The target was the quinol monooxygenase YgiN from Eubacteriales: MIKVVAHNFVRDGCLSEFLAVVKTLVEETNSLDPGCLSYAMYQDLSDPLRVTCIEEWASEETMNSHLKSAHFRKSVEDLLPYCAKPTEASLYKKLF

The starting nanobody, numbered sequentially along its chain, was: EVQLVESGGGLVQAGGSLRLSCVASGISISHHALAWYRQPPGNERDWVATIFMIFAMYADSVKGRFTVSRDNAKNTLYLQMNSLEPEDTATYYCWDNNSGIWGQGTLVTVSS

Backbone model:
Amino acid sequence: MIKVVAHNFVRDGCLSEFLAVVKTLVEETNSLDPGCLSYAMYQDLSDPLRVTCIEEWASEETMNSHLKSAHFRKSVEDLLPYCAKPTEASLYKKLF
Amino acid sequence: EVQLVESGGGLVQAGGSLRLSCVASGISISHHALAWYRQPPGNERDWVATIFMIFAMYADSVKGRFTVSRDNAKNTLYLQMNSLEPEDTATYYCWDNNSGIWGQGTLVTVSS
């Protein structure tokens, strides 16, 4: 079981456009990707332009299938103009 | 301690190719998000490419010319740069998202 924390840094003035794309991504990931245990977007309480995806996958294999999917790749391409810098992601193993 | 060491920079003619390496020590990078950045003379550091698991992304200015890859057995990140242009002249840095550590950089100069 793998936990992912992916920080996005939204470009000033682009929040609405960014949120529209990631809403679709969240819906598609939860409906289309086997092994997705949790996938949701969170907004930082102090910085509204910092939007973080917190994800949980059954295995590396299921996460890799998501990363290959057309819906993930399309969404990432569509988000690029709305980001101030590239997404920063980290992977974790659950301990308890 | 985590260290990242870039190599492979140098002087190359426009249209040429170079392959940069970034060797990590002190940790395994197999599950890390890794990136290449570059800093042109007198300018800010710009994102070039990111690799995360099997997924790679590129800045528009390098798409189709540059390829990021890694060799987990060698704990090494690579950047293959083809069809180089004078605007690619910069110091190239590798960056490890998980540790927050930068390499010291390797200079690439592309002559016209």
């Amino acid at each position: 079981m793998i936990k992912v924390v992916a920080h996005n840094f939204v470009r000033d003035g682009c929040l609405s456009e960014f949120l529209a794309v990631v809403k679709t991504l969240v819906e598609e990931t939860n409906s289309l990707d086997p092994g997705c245990l949790s996938y949701a977007m969170y907004q930082d309480l102090s910085d509204p332009l910092r939007v973080t995806c917190i994800e949980e996958w059954a295995s590396e294999e299921t996460m890799n299938s998501h990363l290959k999917s057309a819906h993930f790749r399309k969404s990432v391409e569509d988000l690029l103009p709305y980001c101030a810098k590239p997404t920063e992601a980290s992977l974790y193993k659950k301990l308890f | 301690e985590v260290q990242l060491v870039e190599s492979g920079g140098g002087l190359v003619q426009a249209g040429g190719s170079l392959r940069l390496s970034c060797v990590a020590s002190g940790i395994s990078i197999s599950h890390h998000a890794l990136a290449w950045y570059r800093q042109p003379p007198g300018n800010e550091r710009d994102w070039v490419a990111t690799i995360f698991m099997i997924f790679a992304m590129y800045a528009d200015s390098v798409k189709g010319r540059f390829t990021v890859s890694r060799d987990n057995a060698k704990n090494t990140l690579y950047l293959q740069m083809n069809s180089l242009e004078p605007e690619d002249t910069a110091t190239y840095y590798c960056w490890d998202n998980n540790s927050g550590i930068w390499g010291q950089g390797t200079l690439v100069t592309v002559s016209s």

All the structures were computed, and the binding calls came from those models rather than from measurements.

Carrying M53->L + N97->L in the first round, the binder was predicted to bind far worse than the parent sequence, our running best. M53, in CDR2, had rested against the target's E60, M63, L67 and L91. N97, in CDR3, had hydrogen-bonded to target S90 and the backbone of A89, which a leucine side chain cannot do. The variant had no reliable pose, and we couldn't separate the two mutations.

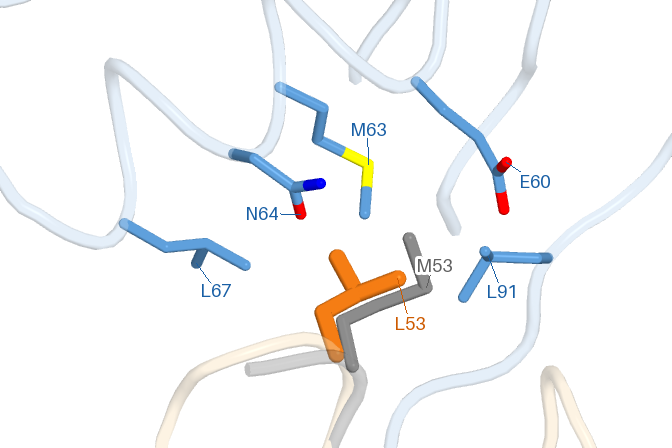
M53->L overlaid on the parent's pose near target E60, M63, L67 and L91, with the old side chain gray, the new one orange and target residues blue. These views use one predicted model apiece and draw its polar contacts as dashes; the discussion ignores those that don't recur across predictions.

Given M53->I + N97->L, predicted binding dropped sharply, again without a trustworthy pose. Isoleucine, like leucine, is greasy but branched, and might have fitted poorly where flexible methionine lay between the target's helix and strand. Both rounds shared N97->L, though, so that remained a guess.

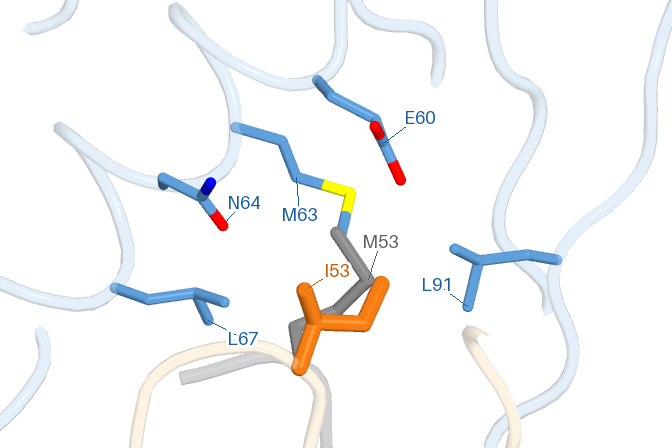
M53->I overlaid on the parent's pose near target E60, M63, L67 and L91.

For M57->N + Y58->A, both in CDR2, the computed call was much weaker binding. M57 had leaned on target V76, and Y58 had just grazed L80. Smaller side chains plausibly left these hydrophobic helix residues less covered, though no dependable pose emerged to show it.

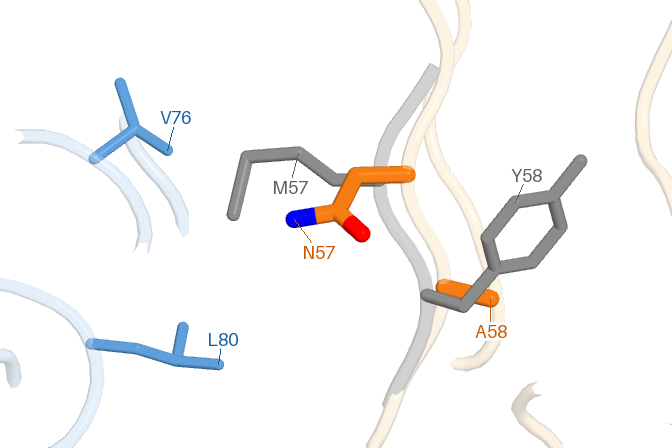
M57->N + Y58->A overlaid on the parent's pose beside target V76 and L80.

The predicted outcome of F55->L + N97->L was a large loss. The ring of F55, in CDR2, had lain across the target's L67, F72 and V76. Leucine offers less surface to such a patch, but the placement was uncertain and N97->L again clouded the reading.

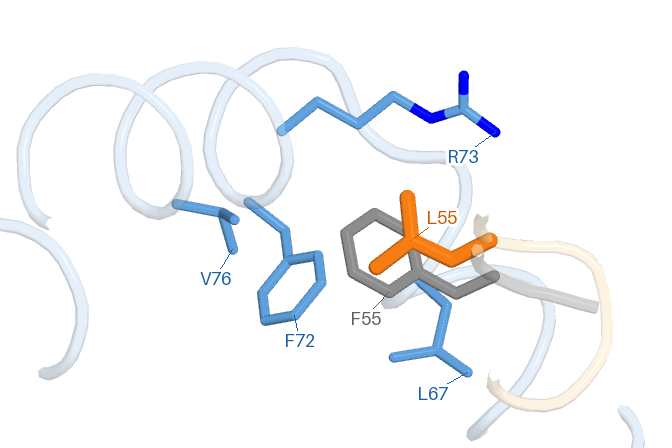
F55->L near target L67, F72, R73 and V76.

With F52->R + N98->D, the binder was expected to bind far worse. F52, in CDR2, had nestled against target M63, A89 and L91, while N98, in CDR3, only brushed A89 and S90. There was no convincing pose, but putting a charge among those nonpolar residues was a likely cost.

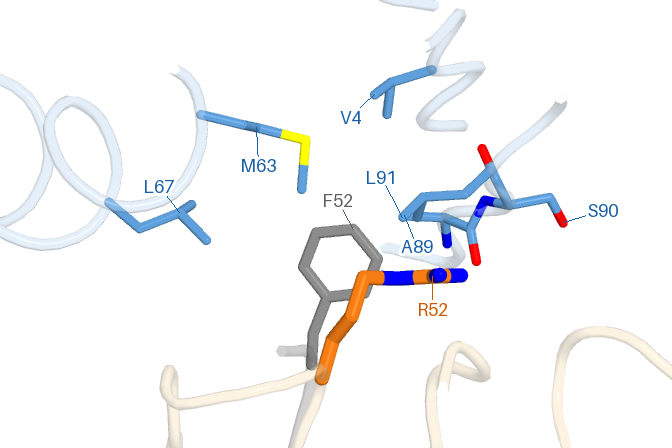
F52->R overlaid on the parent's pose near target M63, L67, A89 and L91.

Given H31->R + Y58->S, modelled binding fell. H31, in CDR1, had hydrogen-bonded to target E60 and touched L91. Arginine could in principle pair with a glutamate, but might not replace the compact ring against L91. The binder also gave up Y58, and the pose was too doubtful to settle the cause.

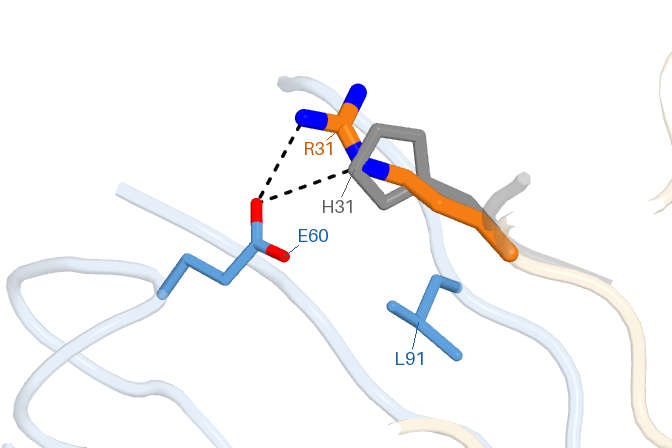
H31->R beside target E60 and L91.

For S30->R + I54->V, the prediction was improved binding. S30, in CDR1, had made no lasting contact, whereas arginine reached target E60 and formed a salt bridge. In CDR2, the smaller valine kept isoleucine's contacts with target N64, L67 and K68, although the binder's F52 lost touch with M63. The new charge pair was a plausible explanation, but neither mutation was tested alone. Both went into the parent sequence.

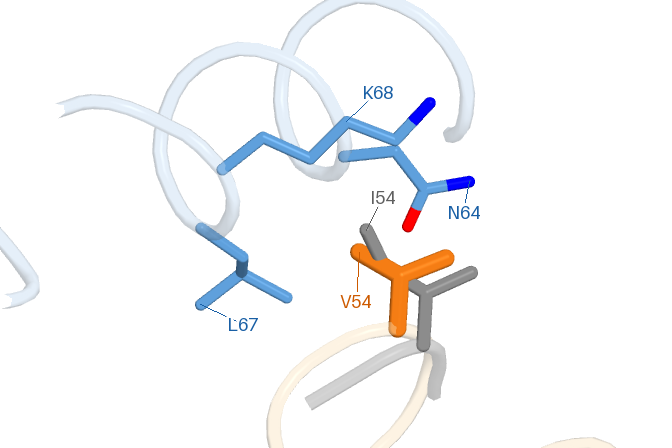
I54->V against target N64, L67 and K68.

The computed outcome of N97->L + G100->K, both in CDR3, was essentially no change. Leucine gave up the hydrogen bond to the target's A89 backbone and only skimmed P86, T87 and E88. Lysine formed a salt bridge with E88, where glycine had made no steady contact. Elsewhere, the binder's N98 picked up the A89 backbone, F52 regained M63, F55 traded L67 for R73, and framework W47 lost P86. Gains and losses seemed to cancel, and the parent sequence stayed.

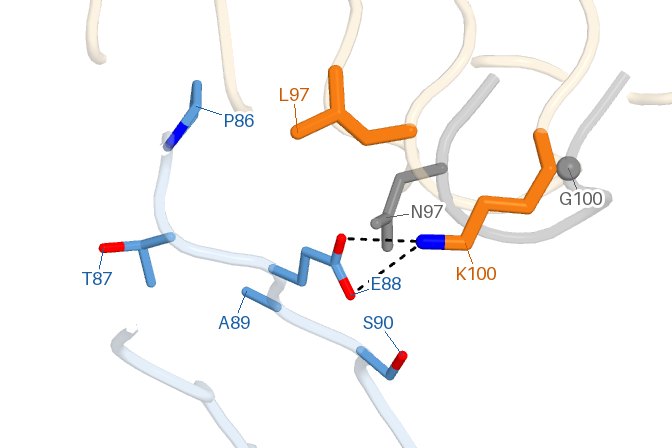
N97->L + G100->K along target P86 to S90.

Carrying R30->P + F55->D, the binder was predicted to bind far worse, and it found no reliable pose. Proline could not maintain the salt bridge to target E60, and aspartate offered a negative charge to the oily patch of L67, F72 and V76. Either could have done the damage.

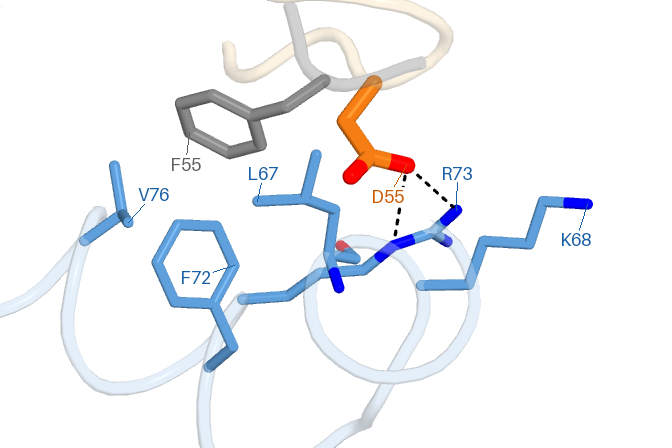
F55->D near target L67, F72, R73 and V76.

Given A33->Q + N97->L, predicted binding rose greatly. A33, in CDR1, had hardly reached target A89. Glutamine hydrogen-bonded to the backbone of both T87 and A89 and rested against E88, while L97 lay against E88 and A89. An amide suits exposed backbone because it can both donate and accept hydrogen bonds. Glutamine seemingly took over N97's polar role, leaving leucine to pack, though the gain belonged to the pair. Both mutations joined the parent sequence.

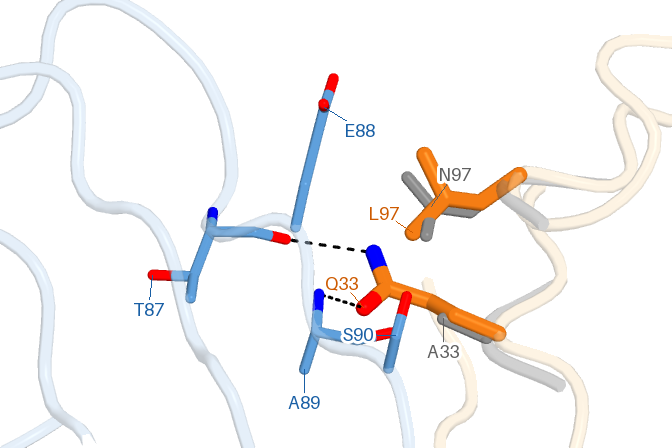
A33->Q + N97->L beside target T87, E88, A89 and S90.

For F52->W + L97->K, the computed call was weaker binding. In this parent, F52 touched target L67, A89 and L91. Tryptophan kept the first two but lost L91, perhaps because the larger ring sat differently. Lysine preserved leucine's contacts and added a hydrogen bond to target S90, yet the pair still fell short.

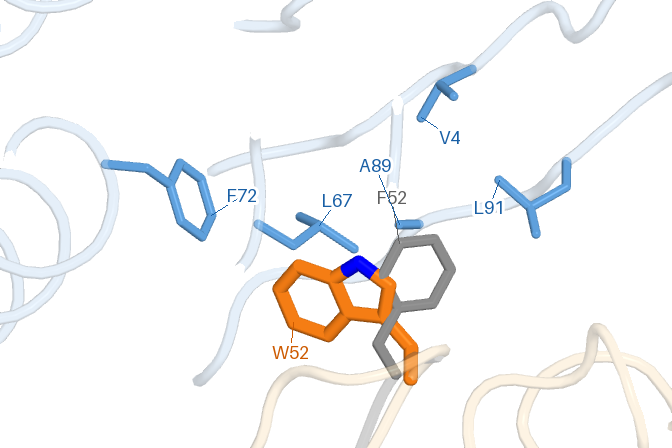
F52->W near target L67, F72, A89 and L91.

The modelled outcome of M53->W + W95->N was a heavy loss. Tryptophan at 53 kept only target L91, abandoning E60, M63 and L67. In CDR3, asparagine lost W95's faint touch on E88. The binder's H31 also came off L91, and W47 off L80. A bulky ring at 53 may have pushed the surfaces apart, though removing W95 could also have unsettled the nanobody.

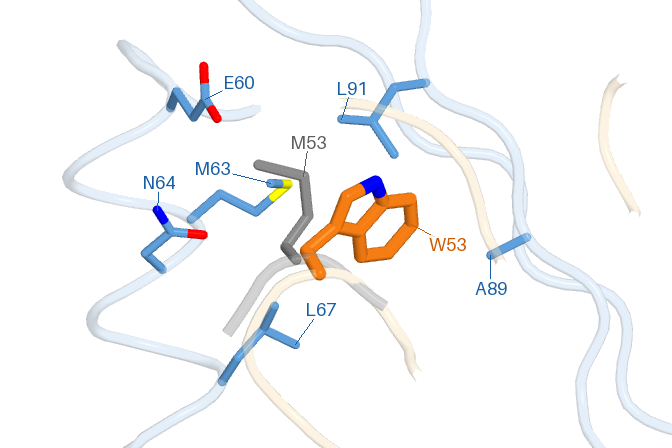
M53->W near target E60, M63, L67 and L91.

With M57->R + L97->R, the binder was expected to bind far worse. R57 still touched target V76, and R97 lay against E88 and hydrogen-bonded to S90 and the A89 backbone. The binder's W47 lost L80, but the contacts didn't readily explain so large a fall. A charge beside nonpolar V76 was one possible cost.

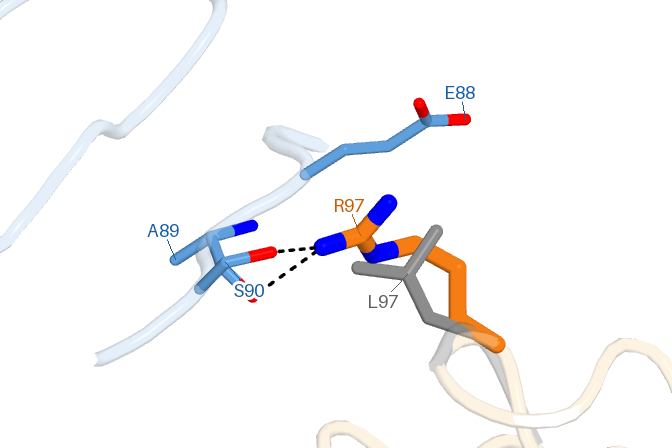
L97->R beside target E88, A89 and S90.

Given R30->Y alone, computed binding rose. The salt bridge with target E60 gave way to a hydrogen bond, and tyrosine also packed against that glutamate. So a positive charge wasn't required here, and a ring combining polar contact with surface coverage apparently served better. Y30 entered the parent sequence.

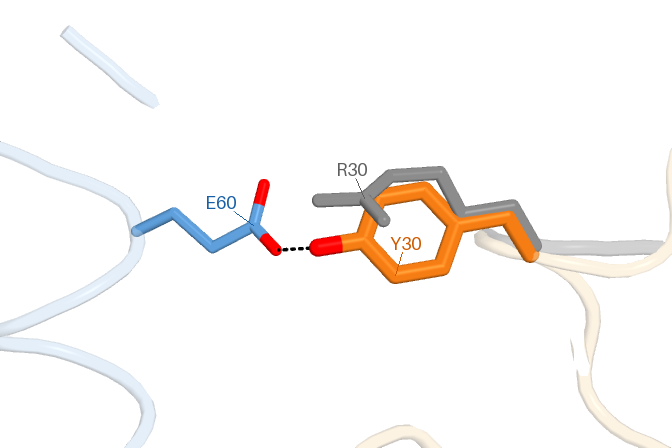
R30->Y beside target E60.

For F52->H alone, the prediction was greatly weakened binding. Histidine retained target A89 and L91 but lost L67, and the binder's neighbouring M53 lost L67 too. A smaller, more polar ring apparently couldn't span the hydrophobic surface from strand to helix. With the arginine and tryptophan variants, this suggested that both size and nonpolar character mattered at 52.

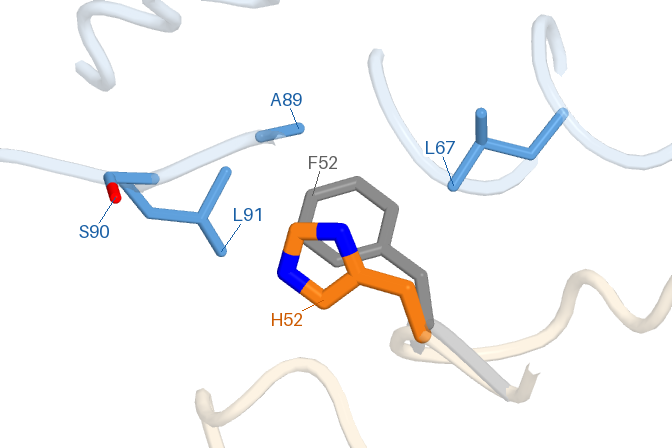
F52->H near target L67, A89, S90 and L91.

The predicted outcome of Y30->R + M53->G was a large loss, with no credible pose. Arginine at 30 merely restored the previous parent sequence, which had docked well, so the collapse pointed to M53->G. Glycine removed the side chain that had touched target E60, M63, L67 and L91, and may also have loosened CDR2.

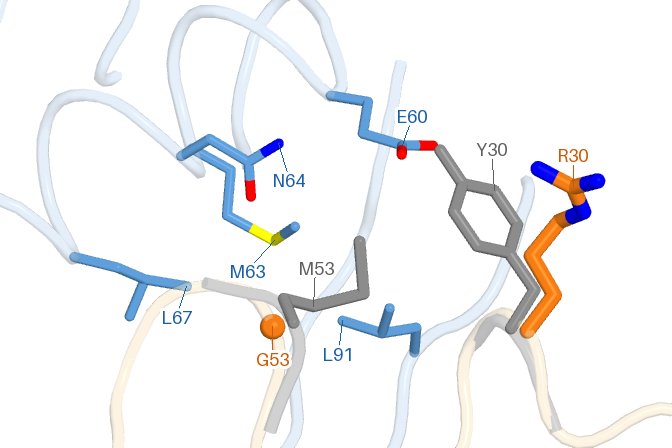
Y30->R + M53->G overlaid on the parent's pose near target E60, M63, L67 and L91.

The best design overall was therefore the one from the R30->Y round. It differed from the start by S30->Y + A33->Q + I54->V + N97->L and was predicted, with a confidently modelled interface, to bind far better. Its sequence was: EVQLVESGGGLVQAGGSLRLSCVASGISIYHHQLAWYRQPPGNERDWVATIFMVFAMYADSVKGRFTVSRDNAKNTLYLQMNSLEPEDTATYYCWDLNSGIWGQGTLVTVSS

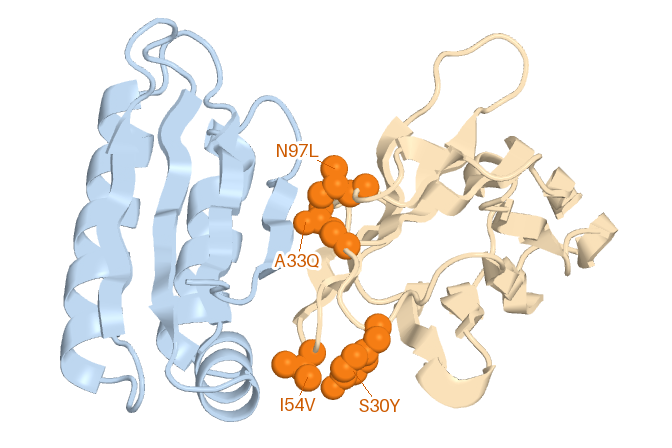
The final complex, with the target pale blue, the binder pale orange and side chains that differ from the start as orange spheres.

So what did this target want? The predictions favored a hydrophobic CDR2 spread over its helices and adjoining strand. That meant phenylalanine at binder position 52 against target L67, A89 and L91, and flexible methionine at 53 against E60, M63, L67 and L91. Valine sufficed at 54, while F55 covered L67, F72, R73 and V76, and M57 met V76. From the framework, W47 covered target L80 and P86, and the binder's K63 formed a salt bridge with E77.

Around that core, the models favored well-placed hydrogen bonds: tyrosine at 30 and histidine at 31 for target E60, and glutamine at 33 for the backbone of T87 and A89, partnered by leucine at 97 against E88.

The clearest things to avoid, by these predictions, were a smaller polar ring at 52 and removal of the side chain at 53. Variants with charges at 52, 55 or 57, tryptophan at 52 or 53, branched residues at 53, or lysine or arginine at 97 also ranked lower, though each carried a second mutation. An added salt bridge or hydrogen bond did not guarantee a predicted gain, and every improved design kept F52, M53, F55 and M57.